The target is ribonuclease P protein component 4 from a Thermoplasmatota archaeon.

Target sequence: MARRVKKKVQQQIGEKRINRLFTVAKHQAKQGNIDYANNATRIARRIAMKTTQSLPKHYKHLLCKHCHHYLYPPITCRTRIDNGMKTITCFHCQKHSRYPYKPRK

Starting nanobody, numbered sequentially along the chain: QVQLVESGGGLVQPGGSLRLSCAASGFALHQLDRYWVRQAPGKGPEWLSHMSIGTPSTKYTDSVKGRFTISRDNAKNTLYLQMNSLKPDDTAVYYCVAVEEMDLDPEYWGQGTQVTVSS

Predicted complex (target, then binder):
Amino acid sequence: MARRVKKKVQQQIGEKRINRLFTVAKHQAKQGNIDYANNATRIARRIAMKTTQSLPKHYKHLLCKHCHHYLYPPITCRTRIDNGMKTITCFHCQKHSRYPYKPRK
Amino acid sequence: QVQLVESGGGLVQPGGSLRLSCAASGFALHQLDRYWVRQAPGKGPEWLSHMSIGTPSTKYTDSVKGRFTISRDNAKNTLYLQMNSLKPDDTAVYYCVAVEEMDLDPEYWGQGTQVTVSS
């Protein structure tokens, strides 16, 4: 079945599902339903793997690099800025993820 | 200078009550999502309560629901956490956190206030 559908079409379908799942994750996290947010993003990660896609960069930064739990400050993580770097500490695994940070103003 | 300062912590016996205060300066606290978060010794931080922007709604994590009440005084630019029926498991440093809804900048944290519940 997958061989009969062009890879690009499978990836476009996967991308739409991934976007919808991250929309659900944000909504659930804002309502305090972290388990539902984690489940939604876990499914999104599975879709990306099955369709040989990377998650878009802005979604990757919403997941802990170590335990893959959904990051929503201050419910599941804490954010700090230090020397042009954004450090996110995940409350589930207590490990750090670091990214370059450009201040808006 | 944006600053959050927590106060009202201390030593209390099980079953007792405390009211924590979080005074904000440098911004209007009611314009931000406001949270109480605690960190017990040897554990990761735990979100406790949230007060939304606007006509605020309030939410609580299950372990404090019915015992803790989040409230505010906008004229004093202050957020409160009334803690009743305190248990030894409530022993932690308590933090006030403010979040700008549409901003990618980091959330603001206070320095915390220690609450110890012990016989």

All structures and binding changes here are computed predictions, not experimental observations.

## Mutant 1: E107Y

E107Y is expected to be a much weaker binder than the starting design. The binder's E107, in CDR3, lies against the target's P73 and T79 and hydrogen bonds to T79, including its backbone. With tyrosine there, no reliable complex is predicted. A bulky ring probably cannot reproduce the way a carboxylate accepts hydrogen bonds at the edge of this target strand.

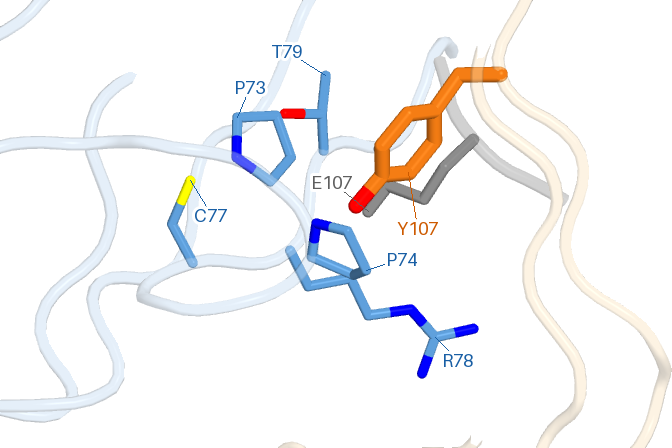
E107Y beside target P73, R78 and T79, with the old side chain gray, the new one orange and target residues blue. Each close-up shows one of several predicted models, with close polar atoms joined by dashes; the text counts only contacts that most of the models share.

## Mutant 2: L104D+P106H

With L104D+P106H, predicted affinity decreases sharply. In the starting CDR3, L104 rests against target R104, and P106 against target T79 and I81. An aspartate might seem a natural partner for the arginine, but the mutant finds no convincing binding position. Both replacements put polar groups where nonpolar ones made contact, and either could be responsible.

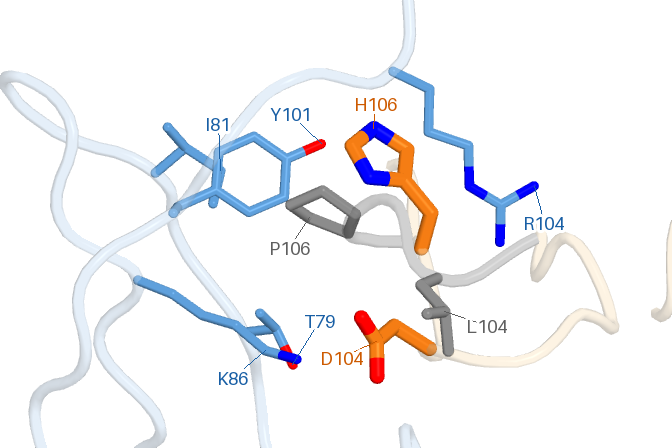
L104D+P106H laid onto the earlier pose, near target T79, I81 and R104.

## Mutant 3: L104S+E107Y

L104S+E107Y ranks far worse than the starting design. Serine strips away most of the side chain that touched target R104, tyrosine removes the carboxylate at target T79, and the modelled complex is again uncertain. E107Y is very damaging alone, so we learn only that L104S does not rescue it.

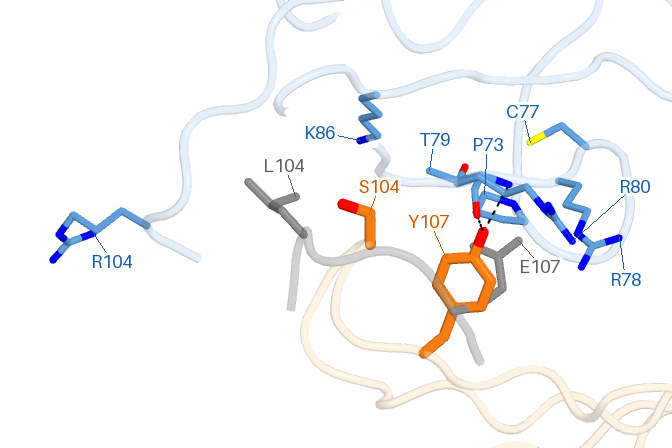
L104S+E107Y with target P73, T79 and R104.

## Mutant 4: P106I

P106I is a better predicted binder and becomes the running best. The proline touched target T79 and I81, whereas the isoleucine has no lasting contact at all. The new contacts come from its neighbours in CDR3: L104 leaves target R104 to settle against target Y72 and P73, and the binder's D103 takes over at the arginine.

Proline restricts the backbone, so removing it plausibly lets the loop rearrange. The leucine then has nonpolar rings for company, and an acid sits by the positive charge.

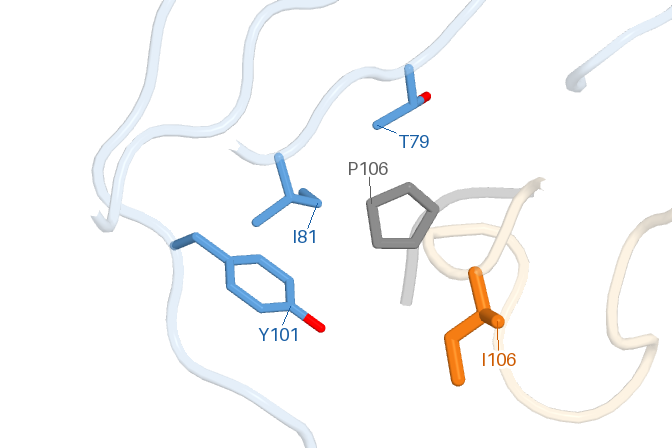
P106I near target T79, I81 and Y101.

## Mutant 5: L32Y+S52N

For L32Y+S52N the predicted effect is positive, and both replacements join P106I in the running best. Position 32, in CDR1, makes no sustained target contact as either residue. In CDR2, S52 had none either, but N52 reaches target K30, and the binder's H50 gains a hydrogen bond to that lysine's backbone. The longer asparagine is the more visible explanation, although an indirect contribution from the tyrosine cannot be excluded.

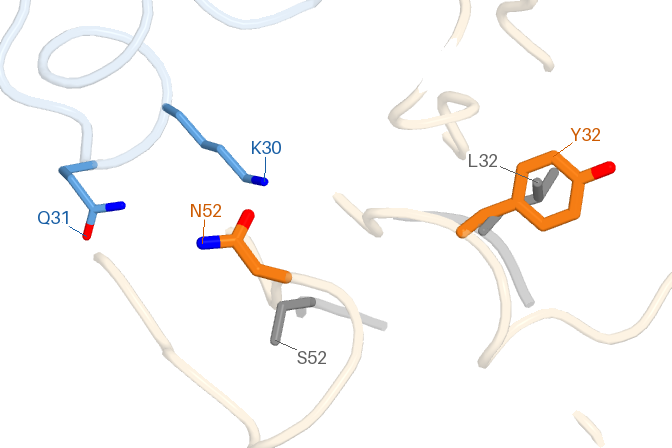
L32Y+S52N with target K30 and Q31.

## Mutant 6: L104P

Predicted affinity falls steeply with L104P. The binder's L104 lies against target Y72 and P73 in the running best, and the proline version cannot be placed with confidence. Proline is nonpolar too, but it has less reach, lacks a backbone NH and constrains the loop. The cost could come from lost packing, an altered CDR3 shape or both.

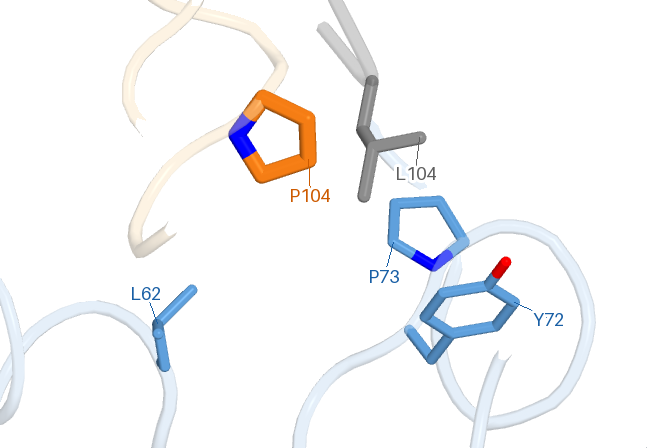
L104P beside target L62, Y72 and P73.

## Mutant 7: V97E

V97E is a far poorer predicted binder. V97, at the base of CDR3, sits against target P74, as do the binder's Y35, V37 and W109. Glutamate leaves no dependable model of the complex. It probably pushes a charge into this hydrophobic cluster, where it would lose water without gaining a partner.

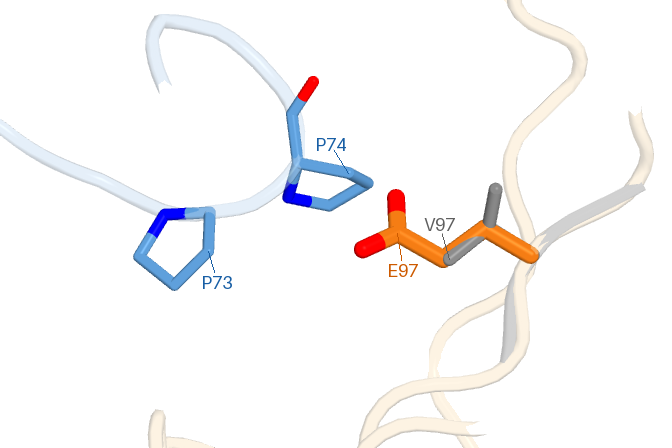
V97E laid onto the earlier pose, next to target P73 and P74.

## Mutant 8: N52W

The predicted effect of N52W is strongly negative. The binder's N52 fits against target K30, while the tryptophan mutant has no well-defined binding mode. Aromatic rings can lie favourably along a lysine side chain, but this spot seems to suit a compact polar group better than a large indole.

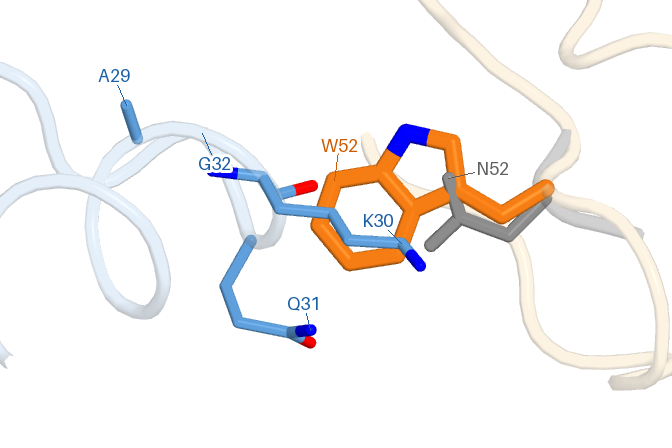
N52W laid onto the earlier pose, near target K30, Q31 and G32.

## Mutant 9: G54K+L104P

G54K+L104P ranks far below the running best. Position 54, in CDR2, stays out of contact either way. The nanobody shifts on the target, and P104 makes a backbone hydrogen bond to target K26 in place of the leucine's contacts with Y72 and P73.

That bond accompanies several losses: the binder's V37 leaves target P74, N52 leaves target K30, and the salt bridge from the binder's E101 to K30 breaks. L104P alone could account for the decline.

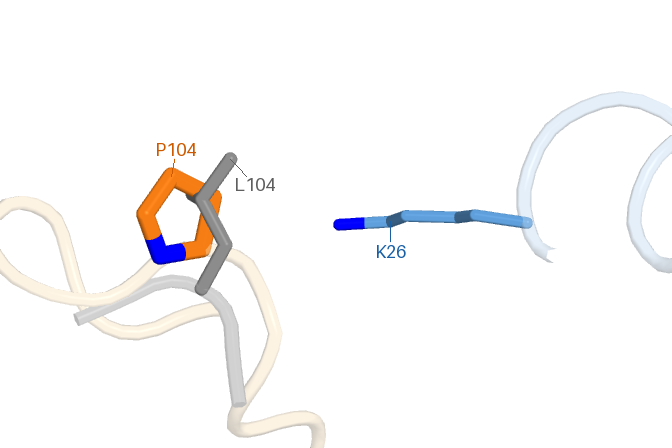
L104P near target K26, with the old binder laid onto the new pose.

## Mutant 10: I53A+L104P

I53A+L104P is expected to be a weaker binder than the running best. Neither residue at CDR2 position 53 holds a target contact, and P104 only grazes target P73. The binder's D103 gains a hydrogen bond to target Y101 and E107 reaches target R78, but V37 loses target P74, and both N52 and E101 lose target K30. The contacts do not clearly explain why the drop is milder than with L104P alone.

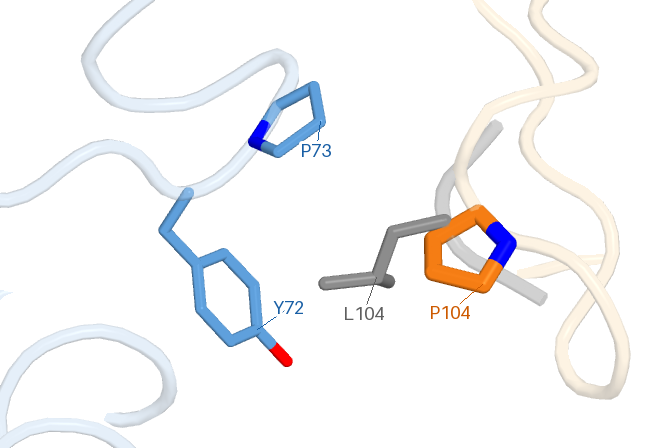
L104P beside target Y72 and P73.

## Mutant 11: D33G+L104I

With D33G+L104I, predicted affinity decreases greatly, and no trustworthy complex emerges. The binder's D33, in CDR1, only brushes target K30, but glycine removes a nearby negative charge and may loosen the loop. Isoleucine branches closer to the backbone than leucine and may fit target Y72 and P73 less well. The two effects cannot be separated.

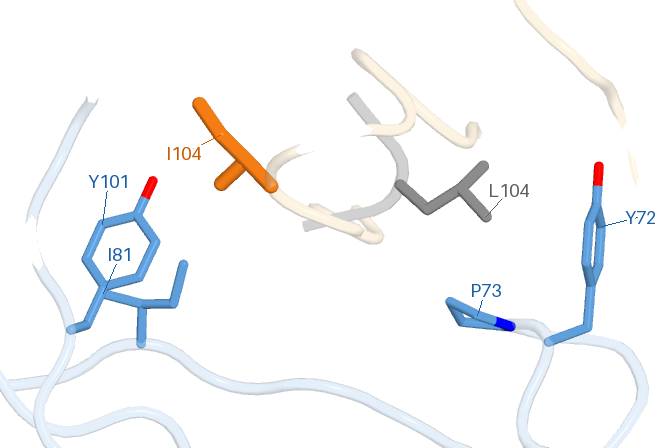
L104I laid onto the earlier pose, near target Y72, P73 and I81.

## Mutant 12: L104W+D105G

L104W+D105G is a poorer predicted binder than the running best. The tryptophan gives up the leucine's place on target Y72 and P73 and makes only glancing contact with target H61 and K86. The binder's D105 formed a salt bridge with K86 and lay against target Y101, and glycine does neither. Two useful contact points disappear together, with little in return.

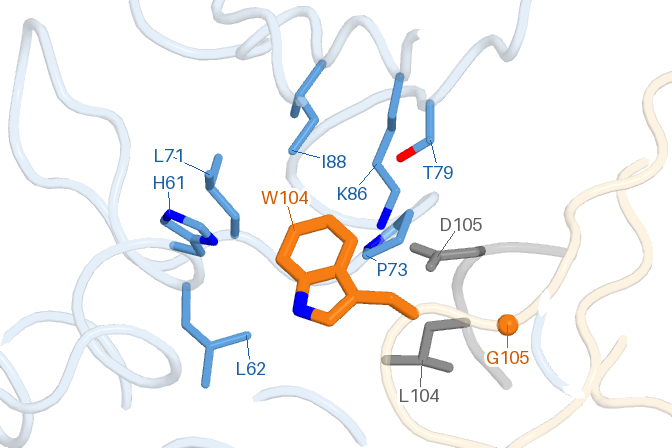
L104W+D105G among target H61, P73 and K86.

## Mutant 13: S57V+E107K

S57V+E107K is expected to be a much weaker binder, and its position on the target is unresolved. S57, in CDR2, had no regular contact to lose. Lysine at 107 cannot accept the hydrogen bonds that glutamate can at target T79, and it brings a positive charge near target R78. That makes E107K the likelier cause, though it is not tested alone.

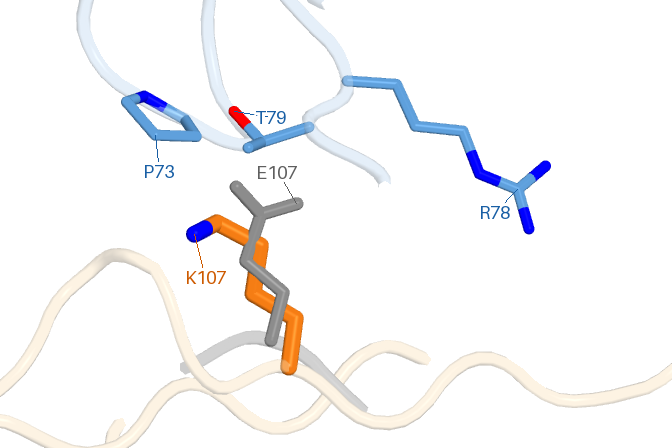
E107K beside target P73, R78 and T79.

## Mutant 14: N52S+D105W

The predicted effect of N52S+D105W is large and negative. Going back to serine removes the contact with target K30, and the binder's H50 loses its bond to that backbone too. W105 abandons the aspartate's partners, target K86 and Y101, for Y72 and P73, apparently displacing the binder's L104. The binder's E101 gains a salt bridge to target K26, but that evidently does not compensate.

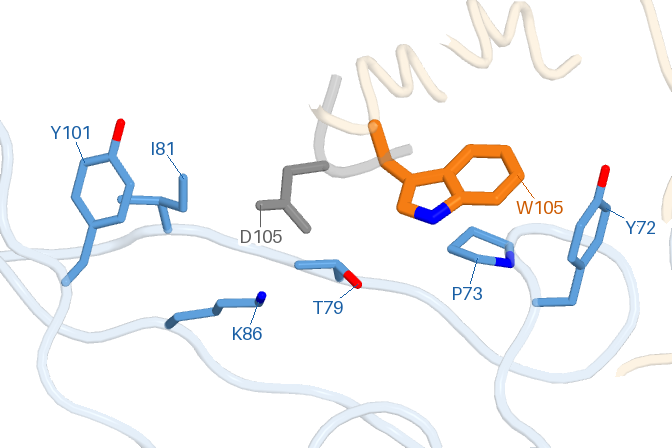
D105W with target Y72, P73, K86 and Y101.

## Mutant 15: S57G+M102D

Predicted affinity increases with S57G+M102D, and both replacements enter the running best. Neither CDR2 position 57 nor CDR3 position 102 has a stable target contact before or after, so direct contacts do not explain the gain. Glycine may ease a turn, or an extra acid may suit this lysine- and arginine-rich target, but both ideas are guesses.

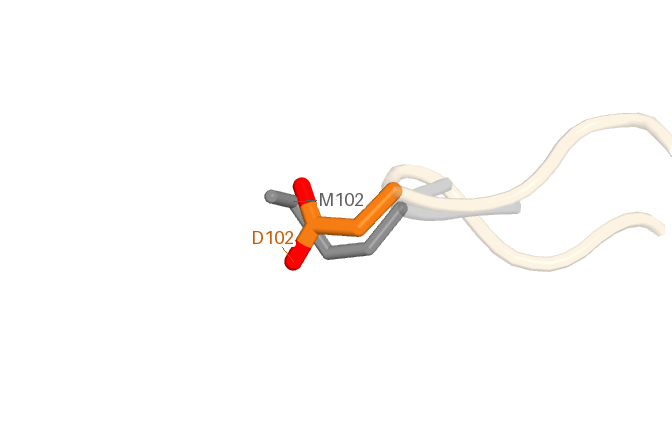
M102D, with no target residue close enough to be drawn.

## Mutant 16: D33I+N52S

D33I+N52S ranks much worse than the running best and yields no credible complex. In the running best, the binder's N52 both touches target K30 and hydrogen bonds to its backbone, which serine is probably too short to do. D33I also swaps an acid at the fringe of that lysine for a hydrophobic group. Both may weaken the same part of the interface.

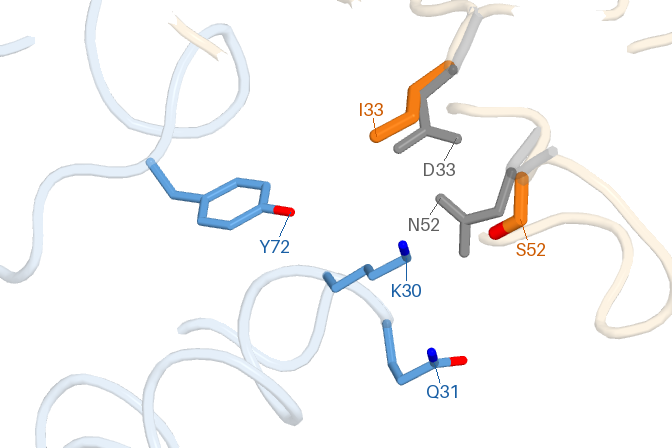
D33I+N52S laid onto the earlier pose, near target K30, Q31 and Y72.

## Mutant 17: N52F+E107L

N52F+E107L is a much poorer predicted binder. F52 still leans on target K30 and L107 still touches target P73, but the hydrogen bonds from these positions to the K30 backbone and to T79 are gone. Neither replacement is isolated, but together they suggest that nonpolar contact is a poor substitute for these polar links.

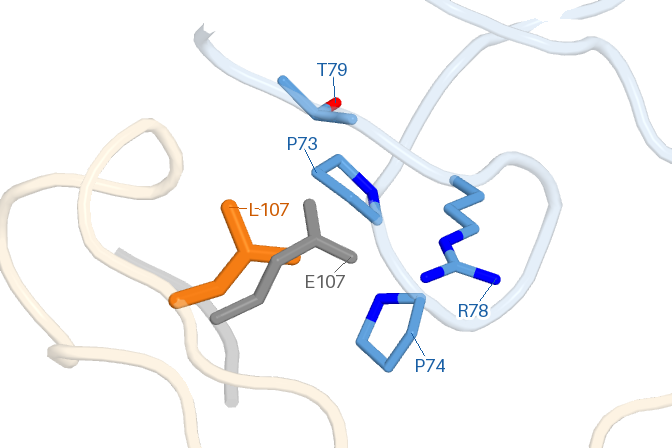
E107L beside target P73, R78 and T79.

## What the predictions favor

The best design overall is mutant 15, carrying L32Y+S52N+S57G+M102D+P106I. It ranks far better than the start and has a confidently modelled interface.

Final sequence: QVQLVESGGGLVQPGGSLRLSCAASGFALHQYDRYWVRQAPGKGPEWLSHMNIGTPGTKYTDSVKGRFTISRDNAKNTLYLQMNSLKPDDTAVYYCVAVEEDDLDIEYWGQGTQVTVSS

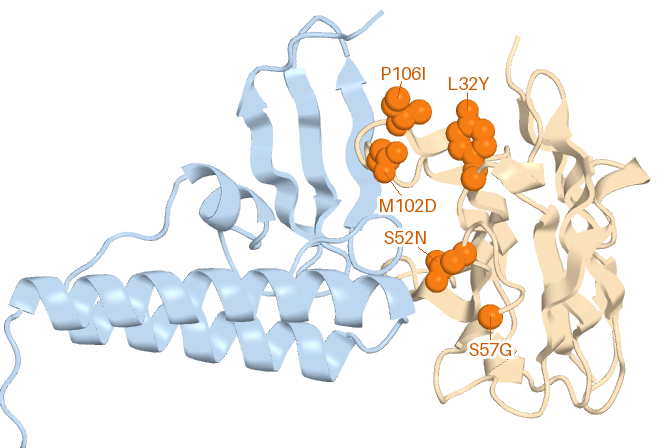
The whole final complex, with the target pale blue, the binder pale orange and side chains that differ from the start as orange spheres.

The predictions favor a hydrophobic centre around target P74, I75 and F91, supplied by the binder's Y35, V37, P45, W47, V97, V99 and W109. Much of that surface is framework. Only V97 is tested, and its result argues against adding charge there.

Around this centre, the target calls for well-placed polar groups. Its T79 pairs with the binder's E107. Its K30 takes backbone hydrogen bonds from the binder's H50 and N52 and a salt bridge from E101, while target K86 and R104 pair with the binder's D105 and D103. Every mutant that replaces E107, N52 or D105 ranks worse, though only E107Y and N52W are tested singly.

In CDR3, the predictions favor leucine at 104, against target Y72 and P73, and isoleucine over proline at 106, apparently for the loop shape it allows. The things to avoid are proline at 104, large rings at 52 or 107, and trading the hydrogen bonds and salt bridges at the rim for hydrophobic bulk.